# Nanobody edits against a bacterial L-dopachrome isomerase

Target, bacterial L-dopachrome isomerase: MPYVHIQTNATVSEQARERLLAQASRIAAETIGKPESYVMVGLSQAAMRMGGKSGPAAFCDVRSIGGLGAKVNAALSEKLCGLLEETLAVPADRVFLTFTEVAADRWGWNRGTFG

Starting nanobody, numbered sequentially along the chain: QVQLQESGGGLVQAGGSLRLSCTVSGRLEGGDVLGWFRQAAGKGREFVAAMDIGGDYTYHTDSVKGRFTISKDSAKNTMYLQMNSLKPEDTAVYYCAHLGPFGYVYSESYYSNWGQGTQVTVSS

Predicted complex (target, then binder):
Amino acid sequence: MPYVHIQTNATVSEQARERLLAQASRIAAETIGKPESYVMVGLSQAAMRMGGKSGPAAFCDVRSIGGLGAKVNAALSEKLCGLLEETLAVPADRVFLTFTEVAADRWGWNRGTFG
Amino acid sequence: QVQLQESGGGLVQAGGSLRLSCTVSGRLEGGDVLGWFRQAAGKGREFVAAMDIGGDYTYHTDSVKGRFTISKDSAKNTMYLQMNSLKPEDTAVYYCAHLGPFGYVYSESYYSNWGQGTQVTVSS
């Protein structure tokens, strides 16, 4: 069960939003190796600075019930950075990502947990 | 309980094509995955391709991308593996298998229900 939350200060057109959400979902499912039916992606806009500077930036908070090993995380970083640059013109060196594994009993769904 | 039956294997010359079928008995839910694995003589079973039934998302190992296509026919409760541009290295017993929502798509150890297998032989 992956969740990817993308925050950015970049302008997001309607078309860029739809492409970003769809492609981030496919990236998460394929790269982590989880069924896409259980992938969620969220996008929010926020005021942001990085390195003390304004300008396009993004933060990706990636959570999953397992599957976030070093090789997977490196691949997620490469692919999500590429997607953000292509869709929003955010430079890869202005993207931070975090990867958090979550135990199944700490992931709620359908009035219960996956534990 | 899900039960799986493969068909469509056979002998084919290199460069040729085959279509494998996996017929499913029982109910599949959203987030269920059906996968194809193959086992060459003297080797372990390796991942080939898979489909998330609910989302129609497909997965392929790198060596078969562009050559193999996975699809489904929901009316017949059947998954297909279209294998094009076959190579002698594709020779193996092909198995279909079922993965529940917590498993990893690429790892055979997370698949629970397996078919009996169908032989594919690609001659040079």

All structures were computer models, and effects on binding were predicted by scoring their interfaces rather than measured.

## Round 1: p.Tyr57Ser

Tyr57, in the nanobody's CDR2, lay against target Arg26, Glu30 and Glu36 and hydrogen-bonded to Glu30. The serine variant came out ahead of the starting design in the prediction and became the current lead. Ser57 traded those contacts for a hydrogen bond to Glu36, while nanobody Asp52 stopped packing against target Pro35. A short hydroxyl side chain may have suited this acidic spot better than a bulky ring.

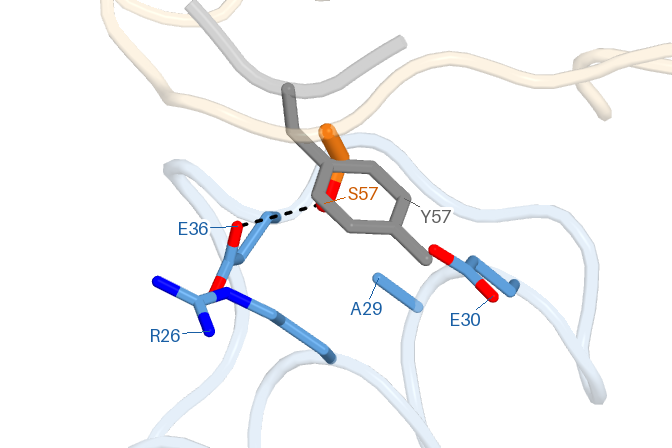
The p.Tyr57Ser edit (old side chain gray, new orange) is shown with target Arg26, Ala29, Glu30 and Glu36 (blue). Only one of the repeated predictions is pictured each time, with dashes for its possible hydrogen bonds; the discussion ignores those that don't recur across predictions.

## Round 2: p.Asp52Asn and p.Gly103Leu

Asp52 in CDR2 hydrogen-bonded to the backbone of target Glu36 and Ser37 and to the Ser37 side chain; Gly103 in CDR3 grazed target Gly33 to Pro35. The pair was far inferior by the score and was dropped. No reliable pose emerged. Asparagine may have been a poorer acceptor for backbone NH groups, or leucine may have lacked room.

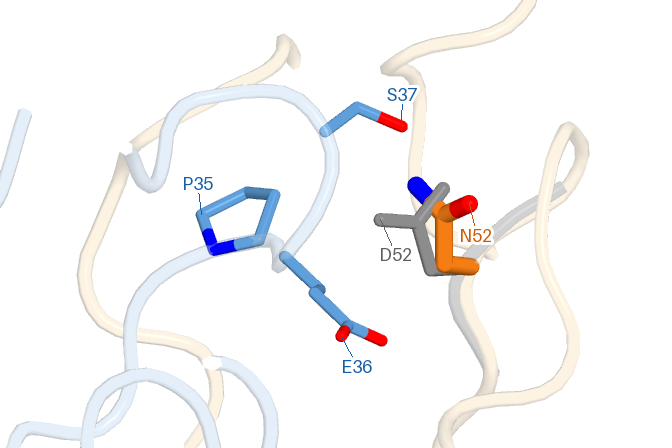
The p.Asp52Asn edit is overlaid on the earlier design's pose beside target Pro35, Glu36 and Ser37.

## Round 3: p.Gly31Phe

Gly31 in CDR1 made a backbone hydrogen bond to target Ser37. With phenylalanine there, the design fell far behind in the prediction and was discarded. It could not be placed with confidence, perhaps because the loop relied on glycine's small size or flexibility.

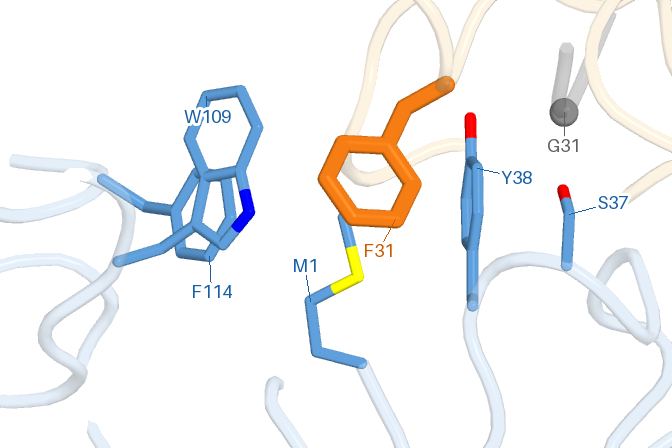
The p.Gly31Phe edit is shown with target Met1, Ser37, Tyr38, Trp109 and Phe114.

## Round 4: p.Gly30Ser and p.Val105Ile

Gly30 in CDR1 brushed target Ser37 and Tyr38. Val105 in CDR3 rested on target Gly33 and Lys34, sharing a backbone-to-backbone hydrogen bond with Gly33. The variant was about level by the score, and the current lead stayed. Ser30 only skimmed Tyr38, Ile105 kept valine's contacts and added Pro35, and nanobody Tyr59 reached target Ala29. These extra contacts brought no evident net benefit.

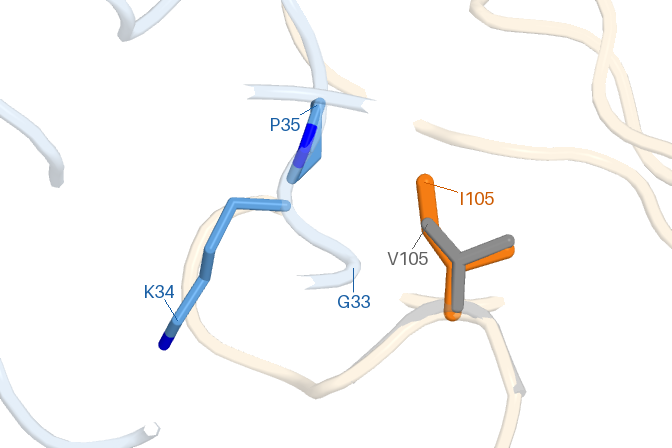
The p.Val105Ile edit is shown with target Gly33, Lys34 and Pro35.

## Round 5: p.Tyr59His and p.Val105Ala

Tyr59 in CDR2 leaned on target Glu30 and hydrogen-bonded to the backbone of Lys34 and Glu36, while nanobody Val105 covered target Gly33 and Lys34. This combination came out far behind in the prediction and was not kept. Its pose was uncertain. Histidine probably could not match the reach of tyrosine's hydroxyl, and alanine offered less nonpolar surface; either could have mattered.

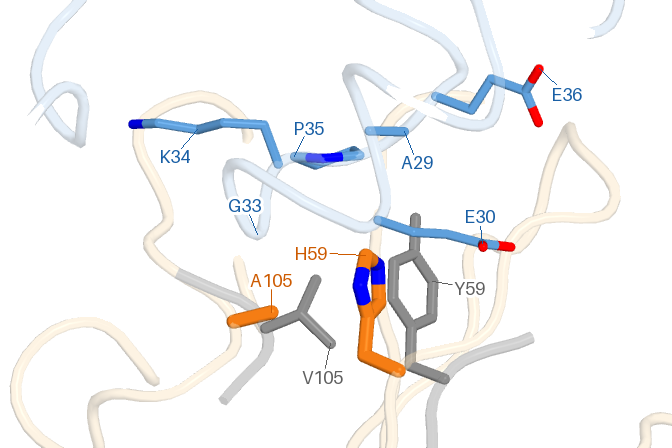
The p.Tyr59His and p.Val105Ala edits are shown with target Ala29, Glu30 and Gly33 to Glu36.

## Round 6: p.Tyr59His and p.Val105Ile

Nanobody Tyr59, bonded to the target's Lys34 and Glu36 backbone, was again replaced, this time with a larger residue for Val105 over target Gly33 and Lys34. The design was far inferior by the score and was set aside. No dependable pose was found. Because Ile105 had been tolerated in round 4, His59 was the likelier cause.

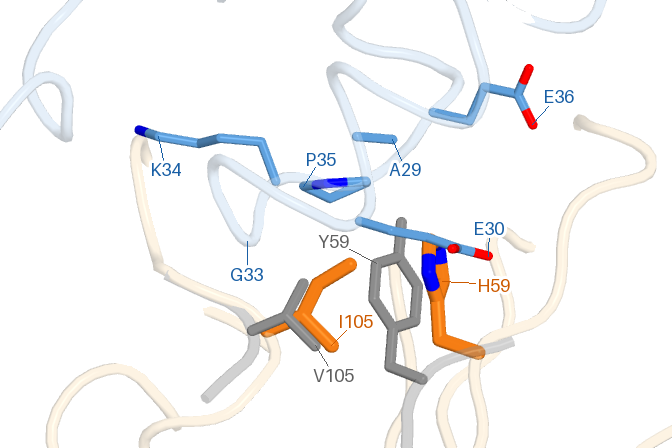
The p.Val105Ile and p.Tyr59His edits are shown with target Ala29, Glu30 and Gly33 to Glu36.

## Round 7: p.Ser57Asn

Nanobody Ser57 hydrogen-bonded to target Glu36. Asparagine came out behind in the prediction, so serine stayed. Asn57 touched Glu36 without the hydrogen bond, and nanobody Tyr59 gained contact with target Ala29. Like tyrosine, asparagine may have been too long to bond well with this carboxylate.

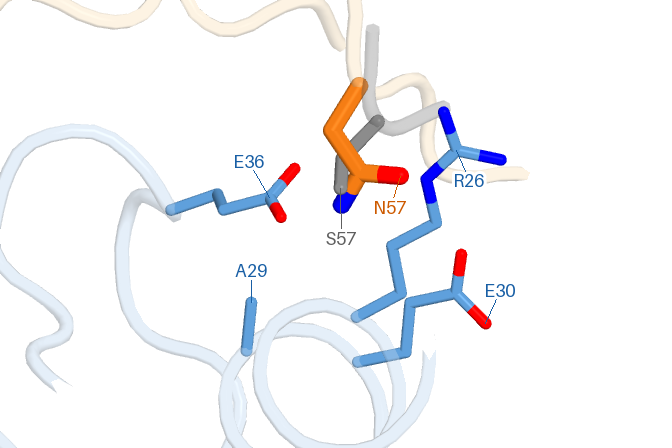
The p.Ser57Asn edit is shown with target Arg26, Ala29, Glu30 and Glu36.

## Round 8: p.Val33Glu

Val33 in CDR1 sat against target Pro35. The glutamate variant was far inferior by the score and was rejected. It yielded no trustworthy pose. A charged group was probably ill suited to the nonpolar proline ring, especially near the target's acidic Glu36.

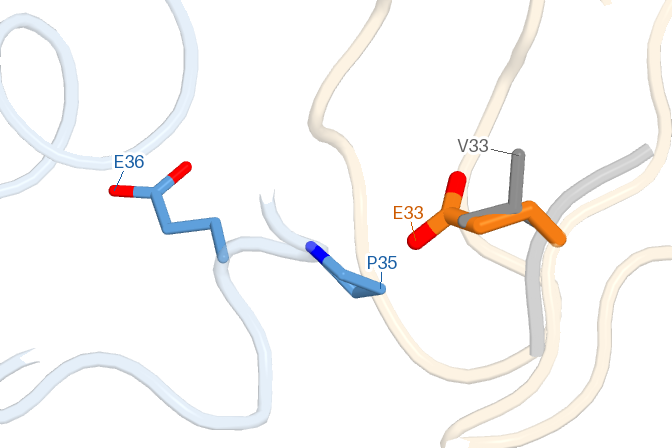
The p.Val33Glu edit is shown with target Pro35 and Glu36.

## Round 9: p.Gly55Thr and p.Val105Ile

In the current lead, Gly55 in CDR2 made only slight contact with target Ser37, and Val105 lay on target Gly33 and Lys34. Together the edits came out far ahead in the prediction, and both were carried forward. Thr55 settled against Glu36 and Ser37, while Ile105 kept the backbone bond to Gly33 and extended to Pro35. Threonine plausibly filled space that glycine had left empty. Round 4 hinted that Ile105 added little, although neither edit was tested alone.

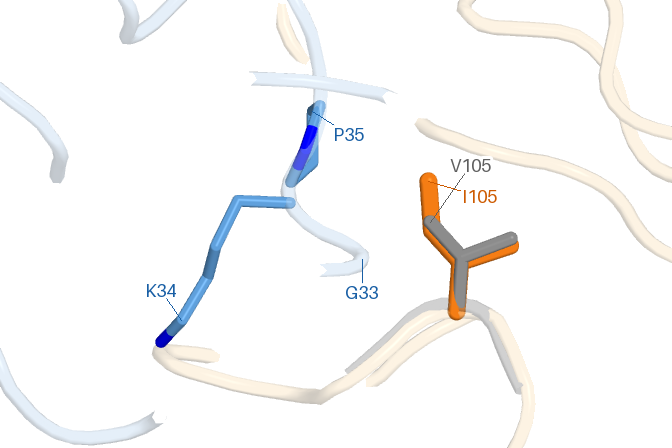
The p.Val105Ile edit is shown with target Gly33, Lys34 and Pro35.

## Round 10: p.Gly31Phe and p.Phe102Leu

Nanobody Gly31 now lightly touched target Pro35, Ser37 and Tyr38. Phe102 in CDR3 contacted target Met1 and Phe114 and made a backbone hydrogen bond to Lys34. By the score the pair was far inferior, and it was dropped.

Phe31 spread over target Met1, Ser37, Tyr38, Trp109 and Phe114, with a backbone bond to Tyr38. Leu102 moved to target Ile65 and Ala104, losing the Lys34 bond. Nanobody Gly100 gained a backbone bond to Tyr38, and Pro101 met Phe114. However, CDR2 lost the bonds from Asp52 and Ser57 to target Glu36 and the contact between Tyr59 and target Glu30. The new ring may have shifted the nanobody away from more valuable interactions.

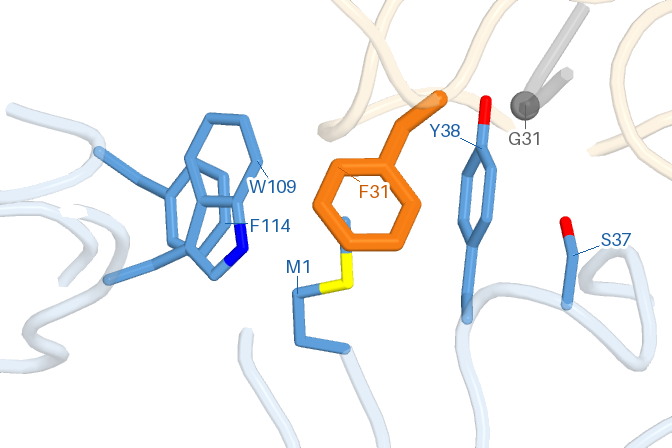
The p.Gly31Phe edit is shown with target Met1, Ser37, Tyr38, Trp109 and Phe114.

## Round 11: p.Asp52Leu and p.Gly54Tyr

In CDR2, Asp52 hydrogen-bonded to target Glu36 and Ser37, and Gly54 grazed Ser37. The prediction put the variant far behind, leaving the current lead unchanged. No pose could be assigned with confidence. Leucine could not have supplied aspartate's hydrogen bonds, and tyrosine may also have crowded the turn.

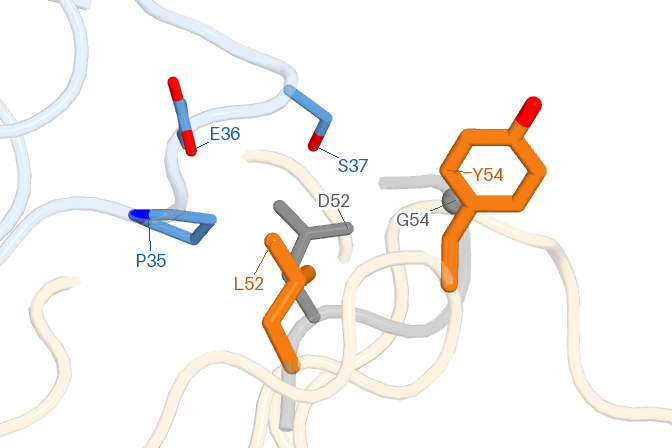
The p.Asp52Leu and p.Gly54Tyr edits are shown with target Pro35, Glu36 and Ser37.

## Round 12: p.Tyr104Ile and p.Ile105Ser

Tyr104 in CDR3 lay against target Lys34, Gly66 and Gly67 and hydrogen-bonded to the Gly67 backbone; its neighbor Ile105 covered target Gly33 to Pro35. The double edit proved far inferior by the score and was discarded. The modelled placement was unreliable. Losing a ring, its hydroxyl and the adjacent nonpolar side chain probably weakened CDR3's fit against two target loops.

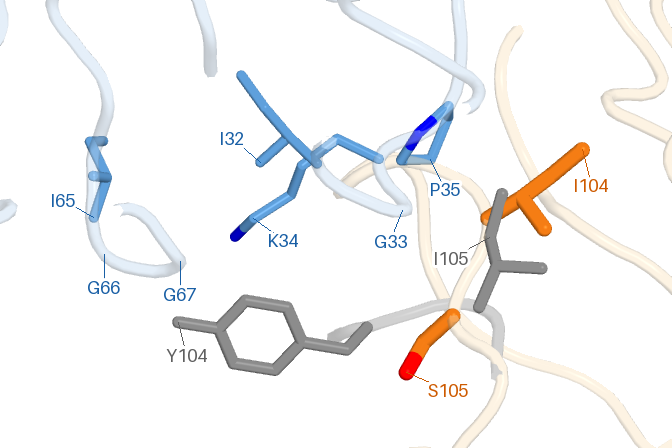
The p.Tyr104Ile and p.Ile105Ser edits are overlaid on the earlier design's pose beside target Ile32 to Pro35 and Ile65 to Gly67.

## Round 13: p.Val33Gln and p.Tyr59His

Nanobody Val33 touched target Pro35, while Tyr59 rested on target Ala29 and Glu30 and bonded to the Lys34 and Glu36 backbone. This variant came out far behind in the prediction and was not retained. As in the earlier designs with His59 or a polar residue at position 33, no convincing pose appeared, so either edit might have sufficed.

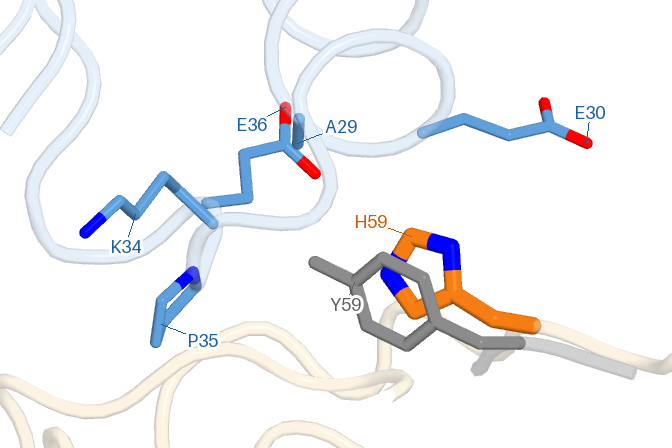
The p.Tyr59His edit is shown with target Ala29, Glu30, Lys34, Pro35 and Glu36.

## Round 14: p.Gly31Phe

Nanobody Gly31, in light contact with target Pro35, Ser37 and Tyr38, was replaced alone in the current lead. The result was inferior by the score, and glycine stayed. Phe31 did pack against Ser37 and Tyr38, so the contacts did not explain the decline. Strain in CDR1 was one possibility consistent with all the Phe31 designs.

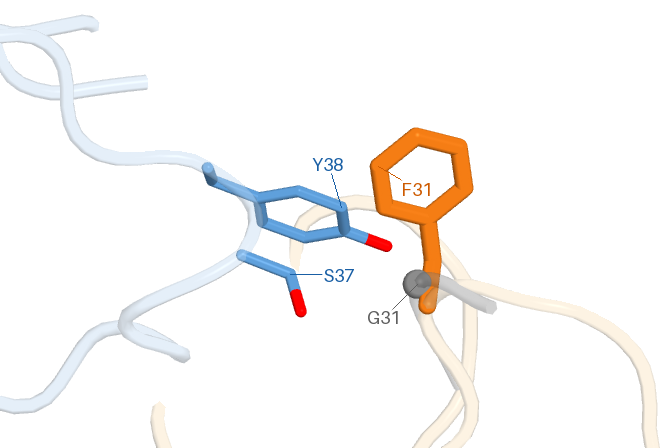
The p.Gly31Phe edit is shown with target Ser37 and Tyr38.

## Round 15: p.Gly54Met and p.Tyr106Glu

Gly54 in CDR2 skimmed target Ser37. Tyr106 in CDR3 lay on target Gly33 and hydrogen-bonded to the Glu30 backbone. The pair finished far behind in the prediction and was dropped. Its pose remained unresolved. Glutamate would have removed the ring and brought negative charge near Glu30, though a cost from Met54 could not be excluded.

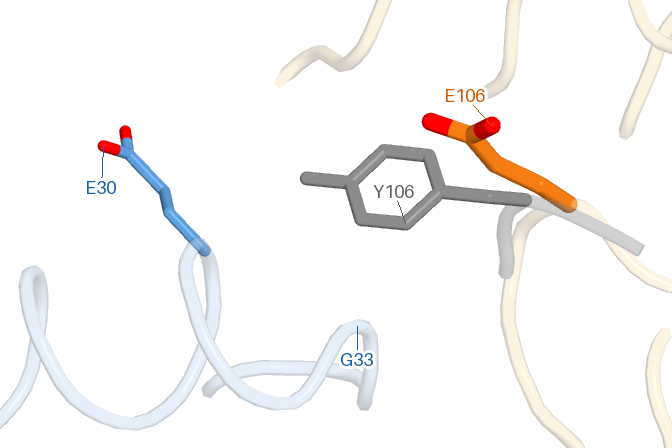
The p.Tyr106Glu edit is shown with target Glu30 and Gly33.

## Round 16: p.Phe102Leu and p.Ile105Val

Nanobody Phe102 contacted target Met1 and Phe114, with a backbone bond to Lys34, and Ile105 spanned target Gly33 to Pro35. The variant was superior by the score and became the current lead. Leu102 kept the Lys34 bond and the Phe114 contact but left Met1. Val105 gave up only Pro35, and nanobody Tyr106 gained packing against target Glu30. The smaller side chains may have let CDR3 settle more comfortably, though their contributions were not separated. The result also pointed to Phe31 as the main liability in round 10.

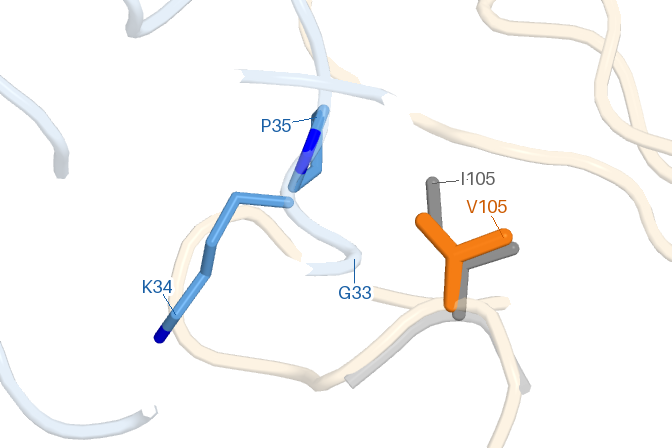
The p.Ile105Val edit is shown with target Gly33, Lys34 and Pro35.

## Round 17: p.Gly54Leu and p.Tyr104Gly

Nanobody Gly54 brushed target Ser37, while Tyr104 contacted target Lys34, Gly66 and Gly67 and bonded to the Gly67 backbone. These edits came out behind in the prediction and were not kept. Leu54 packed against Ser37, but Gly104 only grazed Gly33 and Lys34. Nanobody Leu99 and Val105 gained contact with target Pro35, and Pro101 lost target Tyr38. The new packing probably failed to compensate for losing the Gly66–Gly67 loop.

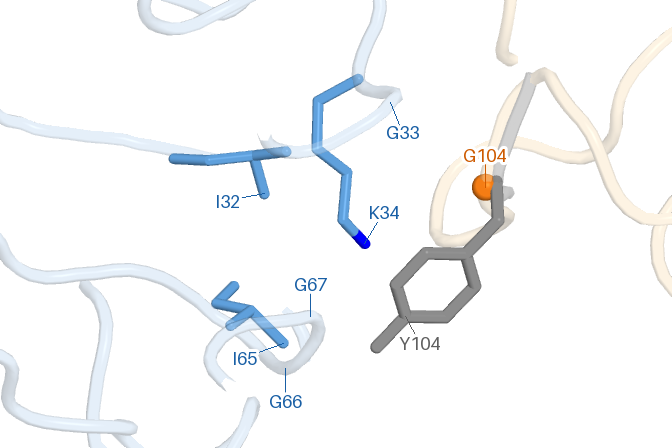
The p.Tyr104Gly edit is shown with target Ile32 to Lys34 and Ile65 to Gly67.

## Final design

The best design, from round 16, carried p.Gly55Thr, p.Tyr57Ser and p.Phe102Leu, with position 105 back to valine. It came out far ahead of the starting nanobody in the prediction, with a confidently modelled interface.

Final sequence: QVQLQESGGGLVQAGGSLRLSCTVSGRLEGGDVLGWFRQAAGKGREFVAAMDIGTDSTYHTDSVKGRFTISKDSAKNTMYLQMNSLKPEDTAVYYCAHLGPLGYVYSESYYSNWGQGTQVTVSS

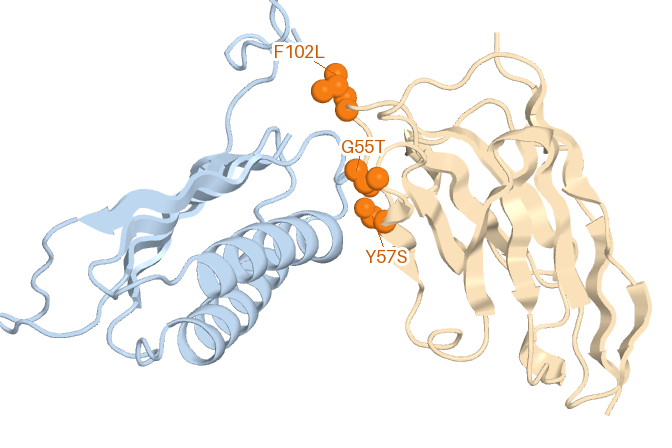
The final complex is shown with the target in pale blue, the nanobody in pale orange and side chains that differ from the start as orange spheres.

## What the predictions favored

The interface centered on the target's Gly33–Tyr38 loop and the helix preceding it. The predictions favored hydrogen bonds to this exposed backbone, from nanobody Asp52, the tyrosines at 59 and 106, and the main chain at 102 and 105. Tyr104 added a link to the target's Gly66–Gly67 loop.

Around these anchors, compact side chains were preferred: serine at 57 to bond with target Glu36, threonine at 55 against Glu36 and Ser37, and valine at 33 against Pro35. Nonpolar residues suited CDR3, with Pro101 on target Tyr38, leucine or phenylalanine at 102 on Phe114, and valine or isoleucine at 105 over Gly33 and Lys34.

The clearest things to avoid, by these predictions, were phenylalanine at 31, glutamate at 33, and tyrosine or asparagine at 57. Designs that replaced Asp52, Tyr59, Tyr104 or Tyr106, or enlarged Gly54, also fell behind, although those edits were tested only in pairs. Added contacts did not reliably improve predicted binding, least of all when existing hydrogen bonds were lost.